# An antibody Fv against a helix-turn-helix regulator

The target is a helix-turn-helix transcriptional regulator from Leuconostoc suionicum, or possibly one domain of it.

Target sequence: MEIRFPIQLKKLRTGLSMSQEDIAGKLYISRQAVSRWESGDATPDMSNLIKLAEIFDCSLDTLVLGTEPKQDNIDDKIDKWWVAIPLVAILGGTIPDIIQAFK

The binder is an antibody Fv, starting from these heavy and light chains: VH: QVQLQQSGPRLVRPSQTLSLTCAISGDSVTSKGIQWSWIRQSPSRGLEWLGRTLYILDWTNDYAVSVKSRITVNPDTSRNQFTLQLNSVTPEDTALYYCARIPAPPYPDKFHYWGQGTLVTVSS VL: QSALTQPASVSGSPGQSITISCTGTSSNIGGYDIITWYQQHPDKAPKVLLYYVSNRQSGVSSRFSGSKSGNTASLTISGLQAEDQADYHCSSLADDKYFVFGGGTKLTVL

A model of the two together, with the target as the first chain:
């Protein structure tokens, strides 16, 4: 699996019609930090990855790897809640560790 | 299902403030990831996005550059509605005004709803 | 002037395919996939056909399809029907925060 976080961050952010400053404001960080994430010059910590996944209403798999989740209805979501286990929990590591290995 | 009901005056005099309201039924103005938007349409300019308010953790408001100095879009959670205020109107602000529910693409909600439209004439 | 350029009119006969173009710049269509197509019948509000370049809104016929190449987005209507006669508008995100529209295209079904 290829790490796609910089591309995914920009895609999801612009999907919300939010600037880097808007995202930075939601996370209480600088715009420059978001800019470095989108350029690939820095990686977010786990706390910020979780907040981003919450902001975008997506899984960490979608955020980090760009995999699209299955389309669900309410009954399917109830029956399949276990497939929403975060990528970090499955791999037993943190996103910084995965991104560092990519570097 | 979701309905957007517009209200407000249809005639406004130049230099006054245009105020329109969009009442929401079947949804909440605080629904996450929904862009509560105002768009207008005129023969001379076609469709024109004016601005939106969006609730994700907190409110984010964005306005078109052309009206940024004169416009406010306000959510009203107690009445489940959102409003447009456009100050210092001129005859060039004469248009058919729409409110719209526009879900942001990252969110699974895919349903767009538009209000019925309000023709506002700015004339002395 | 509209930020996005559409042909003013397009015509076709029933059963034919037609394509409506929507051309912008790298600051809008070229830089984003937040591109929406609308159908508008006389005296009606616009109705979303496609969003995110090519995704059909629920209830929209598979005869409507979309694509993008460079700075140009395209709406294709196959199997043209009389009820397809309407105005068609495109929109795009611009500069991360703003939305811009094309001038609209009147489709006439002959």
């Amino acid at each position: 699996m290829e790490i796609r976080f910089p591309i995914q961050l920009k895609k999801l952010r612009t999907g919300l019609s939010m600037s880097q400053e808007d995202i930075a404001g939601k996370l209480y960080i600088s715009r420059q930090a978001v800019s470095r994430w989108e350029s690939g010059d820095a990686t977010p910590d786990m706390s910020n990855l979780i907040k981003l996944a919450e902001i975008f209403d997506c899984s960490l798999d979608t955020l980090v790897l760009g995999t699209e989740p299955k389309q669900d209805n309410i009954d399917d979501k109830i029956d399949k809640w276990w497939v929403a286990i975060p990528l970090v929990a499955i791999l037993g590591g943190t996103i910084p560790d995965i991104i560092q290995a990519f570097k | 299902q979701v309905q957007l009901q517009q209200s407000g005056p249809r005639l406004v005099r130049p230099s006054q403030t245009l105020s329109l309201t969009c009442a929401i039924s079947g949804d909440s103005v605080t629904s996450k990831g929904i862009q509560w938007s105002w768009i207008r349409q005129s023969p001379s300019r076609g469709l024109e996005w004016l601005g939106r308010t969006l609730y994700i953790l907190d409110w984010t408001n964005d306005y078109a550059v052309s009206v940024k100095s004169r416009i406010t879009v306000n959510p009203d959670t107690s009445r489940n509605q959102f409003t447009l205020q456009l100050n210092s109107v001129t005859p060039e602000d004469t248009a058919l005004y729409y409110c719209a529910r526009i879900p942001a693409p990252p969110y699974p909600d895919k349903f767009h709803y538009w209000g019925q439209g309000t023709l506002v004439t700015v004339s002395s | 002037q509209s930020a996005l350029t559409q042909p003013a009119s397009v015509s076709g006969s029933p059963g034919q395919s037609i394509t409506i173009s929507c051309t912008g710049t790298s600051s809008n269509i070229g830089g984003y996939d937040i591109i929406t197509w609308y159908q508008q019948h006389p005296d009606k509000a616009p109705k979303v056909l496609l969003y995110y370049v090519s995704n059909r809104q629920s209830g929209v016929s598979s005869r409507f399809s979309g694509s993008k190449s460079g700075n140009t987005a395209s709406l294709t209507i196959s199997g043209l029907q009389a009820e397809d006669q309407a105005d068609y508008h495109c929109s795009s995100l611009a500069d991360d925060k703003y939305f811009v529209f094309g001038g609209g295209t009147k489709l006439t079904v002959l």

The site on the target covers a helical stretch from K11 to L16, the loop from S17 to S19, nearby D22 and K26, and a patch from E54 to D57. Binder residues are marked heavy or light, and numbering runs sequentially along each chain, not by an antibody scheme. All structures and binding outcomes here are predicted by a model, and none is measured in an assay.

## Around the target's S17 loop

Problem: Step 1 makes the substitution light L93M, at a CDR-L3 leucine that rests against target T14 and S17. Is this variant a poorer binder than the running best, here the starting design?

Solution: Yes, it is predicted to be poorer, and leucine stays. The model cannot place the variant reliably, so contacts offer no explanation. A longer, more flexible methionine may fit this spot less well.

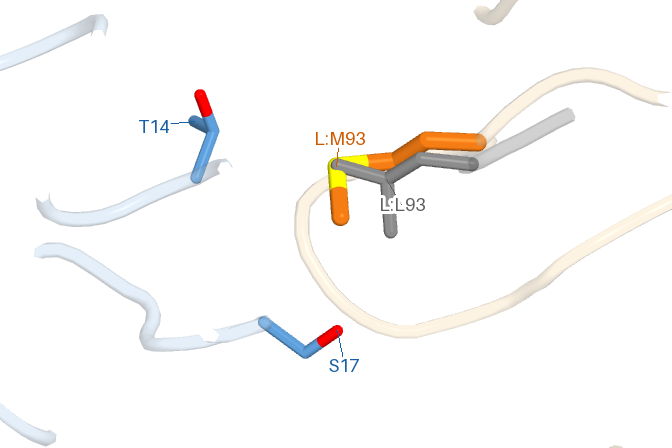
Light L93M beside target T14 and S17, with the old side chain gray, the new one orange and target residues blue. In every panel, a dashed line is a polar contact in that particular model; the discussion ignores those that don't recur across predictions.

Problem: Step 2 pairs heavy R52E with light K97R. Heavy R52 hydrogen-bonds to the backbone of target L16 and S17, while light K97 touches target S19 and forms a salt bridge with D22. Is the pair an upgrade?

Solution: No, it is a large predicted downgrade, with no dependable pose. Light R97 keeps its positive charge, whereas glutamate cannot donate hydrogen bonds as arginine does. Heavy R52E is thus the likelier cause, though the step does not isolate it.

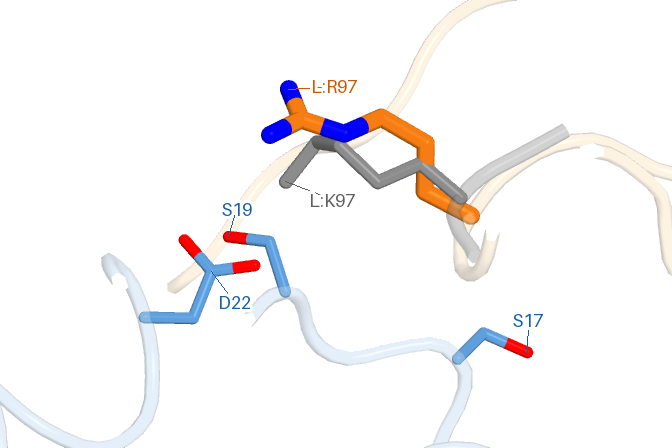
Light K97R, laid onto the earlier design's pose, with target S17, S19 and D22.

Problem: Step 3 combines heavy Q35H and Y107D. The glutamine hydrogen-bonds to target S17, and the tyrosine lies against target L16, F56 and D57 while bonding to the I55 backbone. Would this variant be preferred over the running best?

Solution: No, the running best is predicted to bind better. Heavy H35 touches target S17 and bonds to the L16 backbone, but heavy D107 finds no lasting contact. Trading an aromatic ring for a short acid near target D57 plausibly contributes.

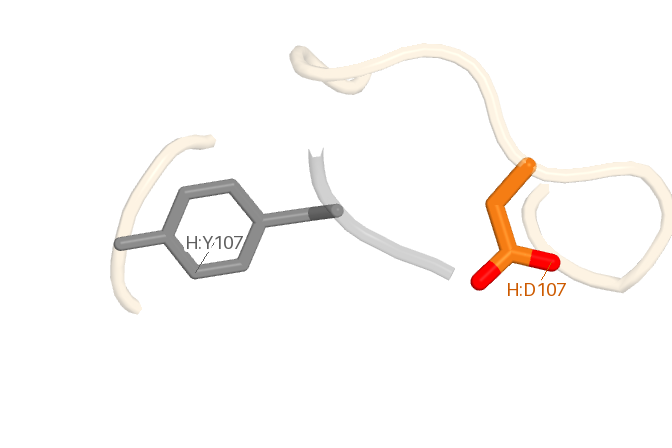
Heavy Y107D, with the old binder laid onto the new pose and no target residue close enough to draw.

## The hydrophobic patch around target L16

Problem: Step 4 makes heavy I56M and light F99S. The isoleucine contacts target L16, M18 and I55, and its backbone bonds to K26. The phenylalanine covers target S17. Does the pair compromise recognition?

Solution: Yes, predicted recognition is compromised. The pose shifts, heavy M56 meets target L16 and F56, and light S99 has no steady partner. Hydrogen bonds from heavy K32 and T60 also disappear, suggesting that one or both original side chains help seat the Fv.

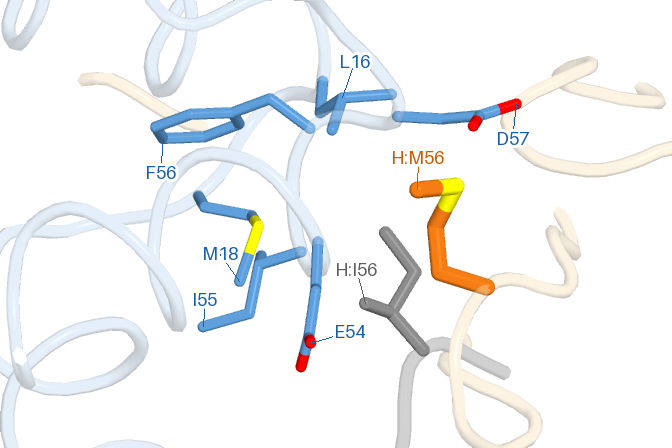
Heavy I56M with target L16, M18 and E54 to D57.

Problem: Step 5 makes heavy P105F, at a CDR-H3 proline that sits against target G15. Does it reduce how well the binder holds on?

Solution: No, the predicted hold becomes firmer, and heavy P105F joins the running best. The phenylalanine touches target K11 and G15, and its backbone hydrogen-bonds with those of G15 and L16. Glycine probably leaves room on the helix for a ring, and replacing proline also frees a backbone NH.

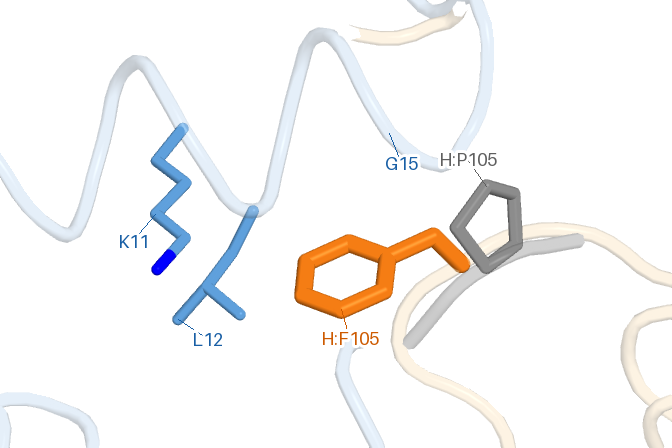
Heavy P105F with target K11, L12 and G15, the old binder laid onto the new pose.

Problem: Step 6 combines heavy L57Y and light Y32M. The leucine contacts target I55, and the original tyrosine contacts target T14. Is this variant a poorer binder than the running best?

Solution: Yes, it is predicted to be far poorer. Heavy Y57 keeps target I55 and adds a hydrogen bond to E54, but light M32 loses its contact and CDR-H3 gives up some of its own. The new bond apparently cannot offset these losses.

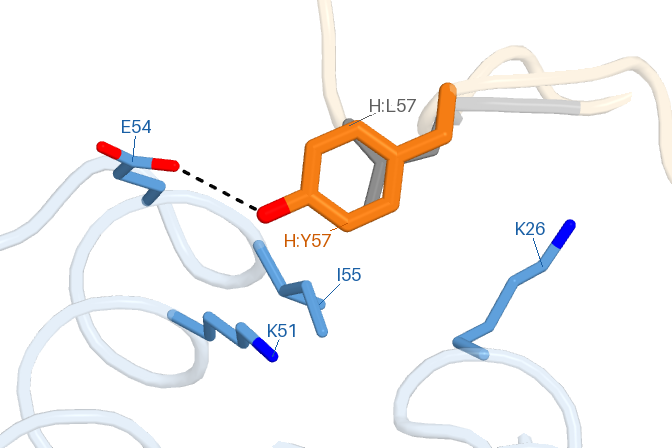
Heavy L57Y with target K26, K51, E54 and I55.

Problem: Step 7 makes heavy F105R and light I34A. Both old residues lean on target G15, and the phenylalanine also touches K11 and makes backbone bonds with G15 and L16. Is the pair an upgrade?

Solution: No, it is a steep predicted downgrade, and the binder's placement is uncertain. Arginine may be repelled by target K11, and alanine may leave a gap, but their effects cannot be separated.

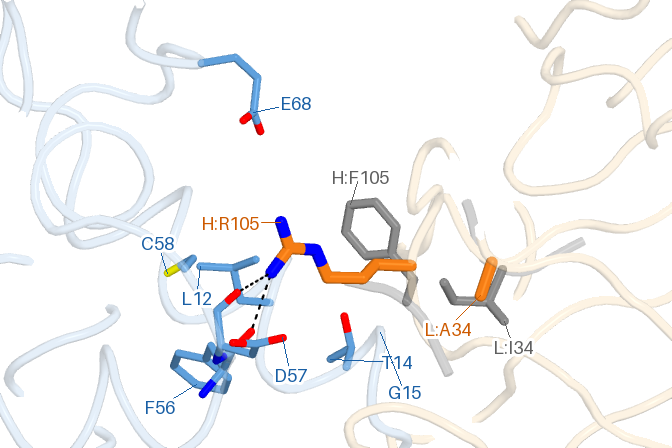
Heavy F105R and light I34A with target residues including L12, T14, G15 and F56.

Problem: Step 8 makes heavy P106E and P108E. In the running best, the first proline nestles against target L12, L16 and F56, and the second only grazes D57. Would this variant be preferred for engaging the target?

Solution: No, the running best is expected to bind better. Heavy E106 keeps only target L12, heavy E108 has no stable contact, and heavy F105 loses its packing. Acids probably suit this hydrophobic patch poorly, and losing the prolines may loosen the loop.

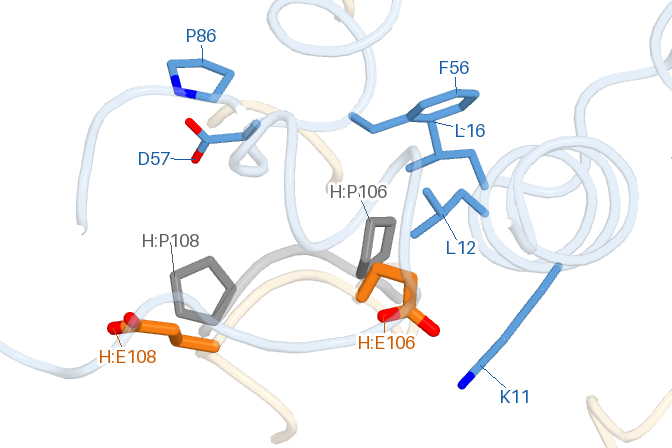
Heavy P106E and P108E with target residues including L12, L16, F56 and D57.

Problem: Step 9 combines heavy R52L and Y107I. The arginine bonds to the backbone of target L16 and S17. The tyrosine contacts target L16, F56 and D57 and bonds to the I55 backbone. Does the pair compromise recognition?

Solution: Yes, modelled recognition suffers. Heavy L52 only brushes target S17, and heavy I107 hardly reaches target L16 and D57. Heavy D62 gains a bond to target S17, but the shorter, nonpolar replacements cannot make the old hydrogen bonds, which likely matters more.

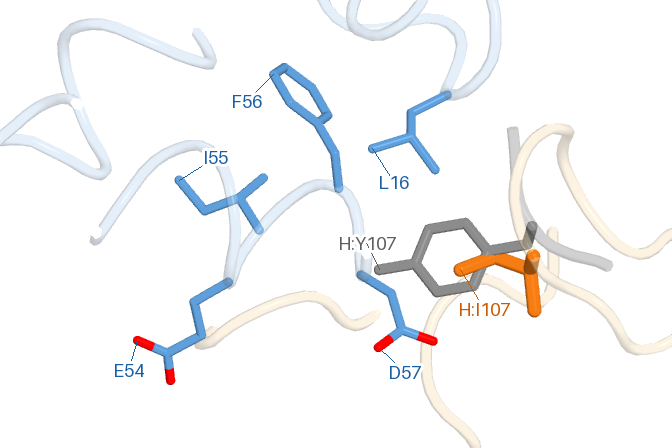
Heavy Y107I with target L16 and E54 to D57.

## The flanking heavy and light loops

Problem: Step 10 makes heavy T30S, at a CDR-H1 threonine with no regular target contact. Does it loosen the binder's hold?

Solution: No, the predicted hold is about the same, and the running best keeps threonine. Serine makes no steady contact either. Heavy D58 gains a salt bridge with target K26 while heavy L57 leaves target I55, so this mild substitution seems to have little net effect.

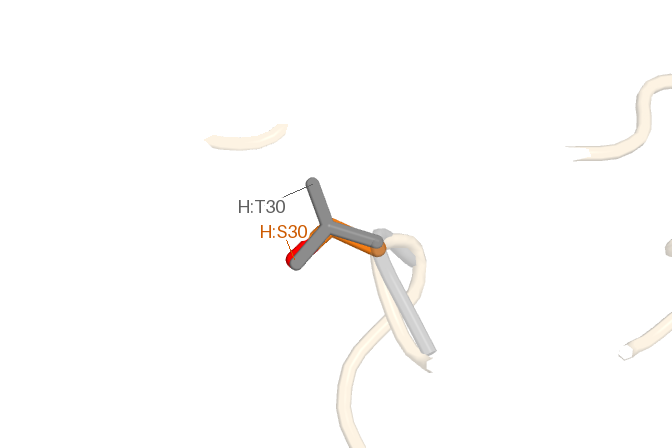
Heavy T30S, with no target residue close enough to draw.

Problem: Step 11 makes heavy I56P and D58E in CDR-H2. The isoleucine contacts target L16, M18 and I55 and bonds through its backbone to K26, which the aspartate just skims. Is this variant a poorer binder than the running best?

Solution: Yes, it is predicted to be much poorer, and no reliable pose emerges. Proline restricts the backbone and may distort the loop, although the longer acid could contribute too.

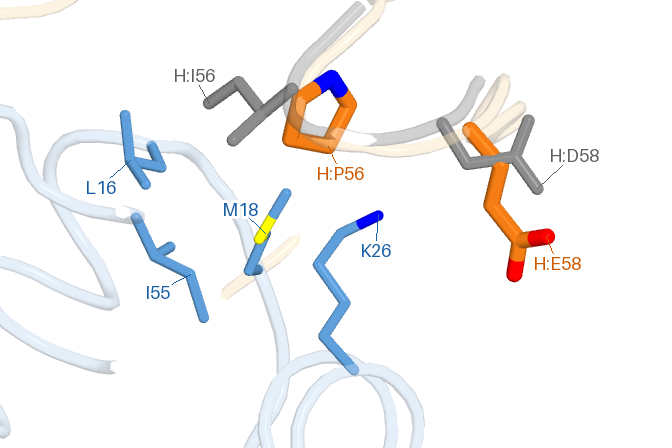
Heavy I56P and D58E, laid onto the earlier design's pose, with target L16, M18, K26 and I55.

Problem: Step 12 combines light Y32L and L93V. Both old residues touch target T14, and light L93 also reaches target S17. Is the pair an upgrade?

Solution: No, it is a large predicted downgrade. Light L32 still meets target T14, but light V93 retains only a faint contact with target S17, and light I34 leaves target G15. The smaller side chains probably fill this side of the interface less snugly.

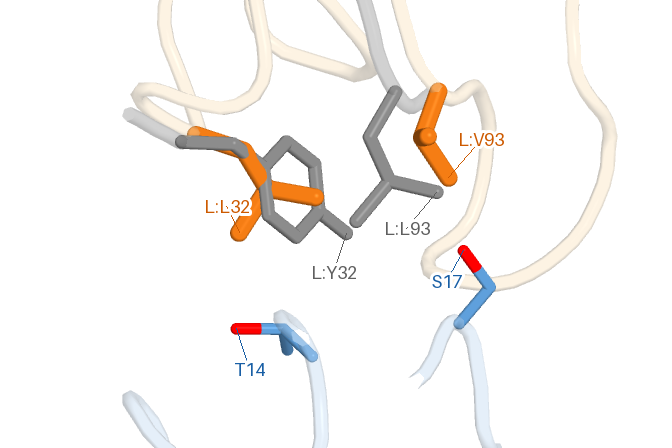
Light L93V and Y32L with target T14 and S17.

Problem: Step 13 makes heavy G33N in CDR-H1 and heavy F111D in CDR-H3. Neither old residue contacts the target steadily. Would this variant be preferred over the running best?

Solution: Yes, it is predicted to bind better, and both substitutions carry forward. Heavy N33 reaches target L16, while heavy D111 has no steady contact. Heavy F105 shifts from target K11 toward L12 and L16, losing its G15 backbone bond, and heavy K32 trades its bond to target E54 for contact with D57. Fuller cover of target L16 may explain the gain, but heavy D111 could act indirectly.

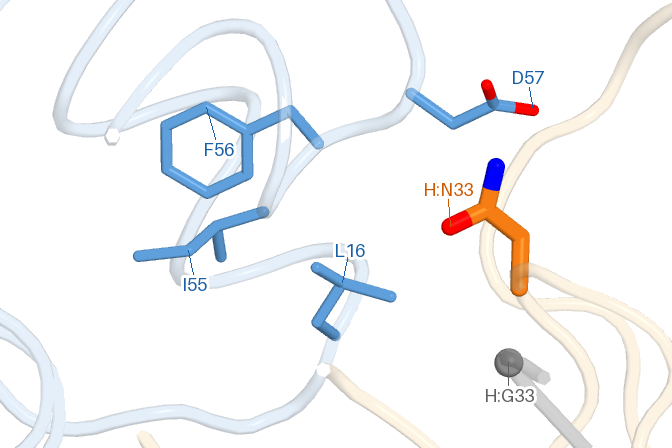
Heavy G33N with target L16, I55, F56 and D57.

Problem: Step 14 combines heavy K32R and L54S. The lysine now rests on target D57, and the leucine on target L16. Does the pair compromise recognition?

Solution: No, predicted recognition improves, and both substitutions enter the running best. Heavy R32 keeps target D57 and hydrogen-bonds to the backbone of E54 and I55. Heavy S54 falls out of contact, and heavy Q35 takes over the target L16 backbone bond from heavy R52. Arginine plausibly suits the exposed carbonyls at a helix end, though the serine's share is unknown.

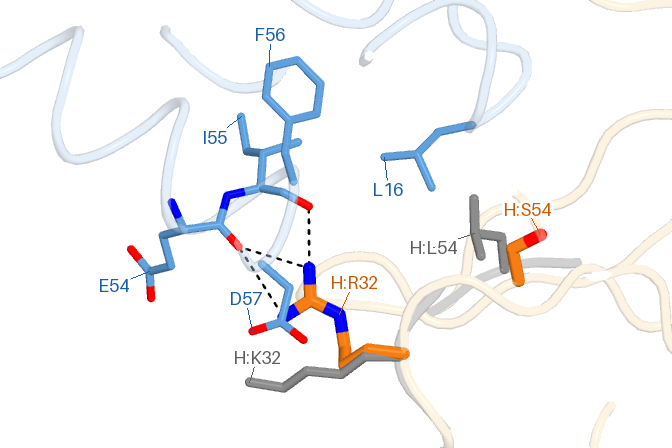
Heavy K32R and L54S with target L16 and E54 to D57.

## The helix ends near target G15 and I55

Problem: Step 15 makes heavy R52S and light I34V. The arginine bonds to the target S17 backbone, and the isoleucine now touches target T14. Does the pair reduce how well the binder holds on?

Solution: Yes, the predicted hold is reduced. Heavy S52 has no lasting contact, and light V34 only grazes target T14. Both replacements appear too short to do the old jobs.

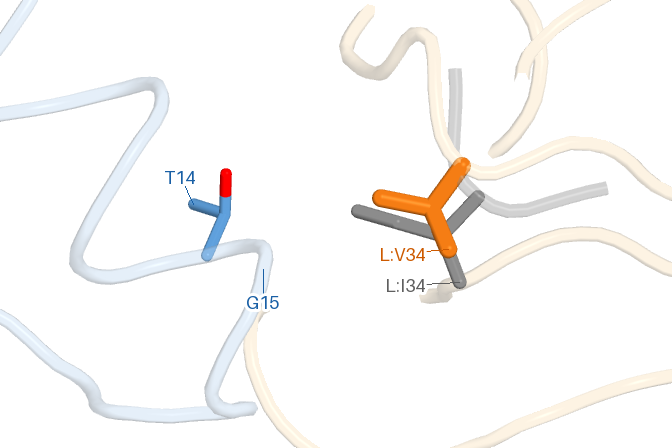
Light I34V with target T14 and G15.

Problem: Step 16 combines heavy R32H and F105W. The arginine bonds to the backbone of target E54 and I55 and touches D57, while the phenylalanine covers target L12, G15 and L16. Is this variant a poorer binder than the running best?

Solution: Yes, it is predicted to be far poorer. Heavy H32 merely brushes target D57. Heavy W105 touches target G15 and bonds to its backbone, but loses L12 and L16. Histidine may lack reach and tryptophan may be too bulky, though neither is tested alone.

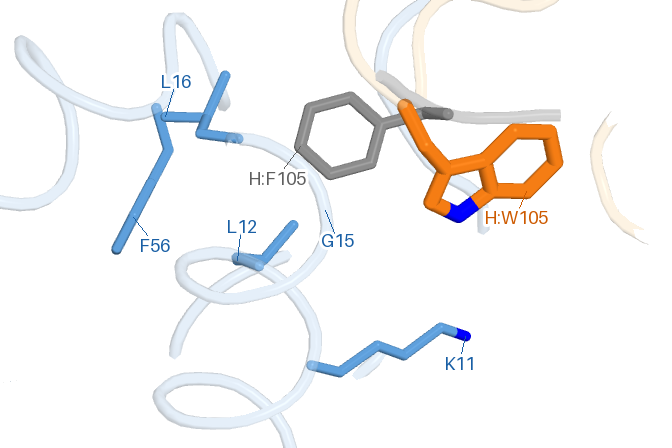
Heavy F105W with target K11, L12, G15, L16 and F56.

Problem: Step 17 makes light Y52S, at a CDR-L2 tyrosine that lies just within reach of target G15. Is it an upgrade?

Solution: No, it is a predicted downgrade. Serine makes no steady contact, and heavy F105 comes off target L12 and G15, although heavy P106 and Y107 gain contacts. The tyrosine may help position CDR-H3, a role its slight target contact would not reveal.

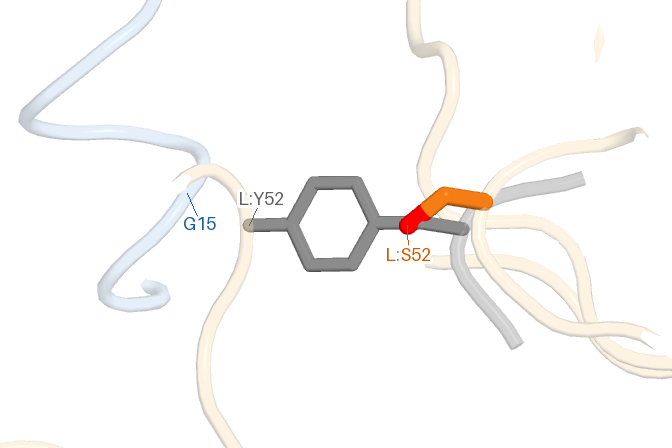
Light Y52S with target G15.

Problem: Step 18 makes heavy N33Y, at the asparagine resting against target L16. Would this variant be preferred over the running best?

Solution: No, the running best is predicted to bind better. Heavy Y33 contacts target L16 and D57 and bonds to the I55 backbone, and heavy Y107 gains contacts too. However, heavy R32 loses its hold on target E54, I55 and D57. The large ring seems to displace a more valuable neighbor.

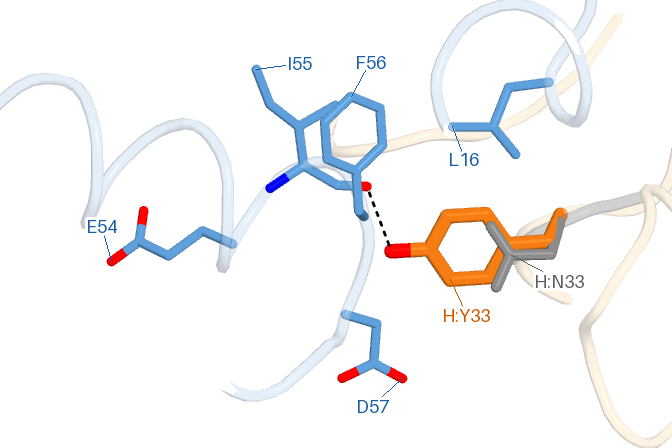
Heavy N33Y with target L16 and E54 to D57, the old binder laid onto the new pose.

## The whole interface

The overall best carries heavy K32R, G33N, L54S, P105F and F111D, with the light chain unchanged. It is predicted to bind far better than the starting design, and its interface is modelled with confidence.

Best sequence: VH: QVQLQQSGPRLVRPSQTLSLTCAISGDSVTSRNIQWSWIRQSPSRGLEWLGRTSYILDWTNDYAVSVKSRITVNPDTSRNQFTLQLNSVTPEDTALYYCARIPAFPYPDKDHYWGQGTLVTVSS VL: QSALTQPASVSGSPGQSITISCTGTSSNIGGYDIITWYQQHPDKAPKVLLYYVSNRQSGVSSRFSGSKSGNTASLTISGLQAEDQADYHCSSLADDKYFVFGGGTKLTVL

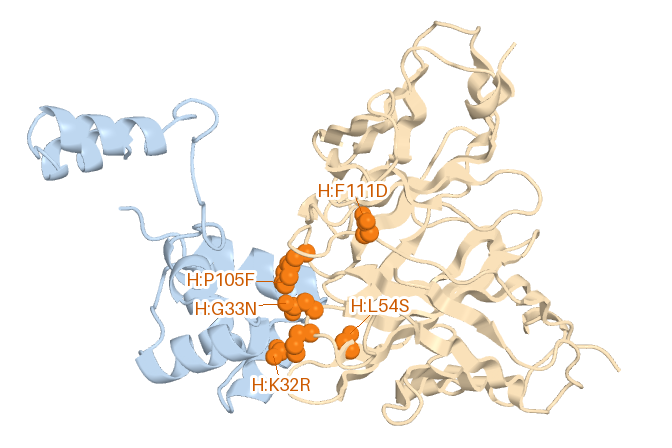
The whole complex, with the target pale blue, the binder pale orange and side chains that differ from the start as orange spheres.

The predictions favor a binder that covers the target's L12, G15 and L16 surface and hydrogen-bonds to the exposed backbone nearby. Phenylalanine at heavy 105 is the one gain traced to a single substitution. Arginine at heavy 32, reaching the target E54 and I55 backbone, and a modest asparagine at heavy 33 are also favored, though each arrives with a partner substitution. Heavy Q35 and R52 supply hydrogen bonds around target S17, and heavy I56 supplies branched hydrophobic packing against target M18 and I55.

On the light chain, the favored design keeps aromatic Y32 and aliphatic I34 and L93 against target T14, with light Y52 in apparent support. Light D96 and K97 complement the charges of target R13 and D22.

The predictions disfavor variants with charged residues at heavy 105 to 108, proline at heavy 56, shorter side chains at heavy 52 or the light chain's packing positions, or methionine at light 93. Much of that evidence comes from paired substitutions. They also disfavor tyrosine at heavy 33, where new contacts come at the cost of the neighboring arginine's backbone bonds.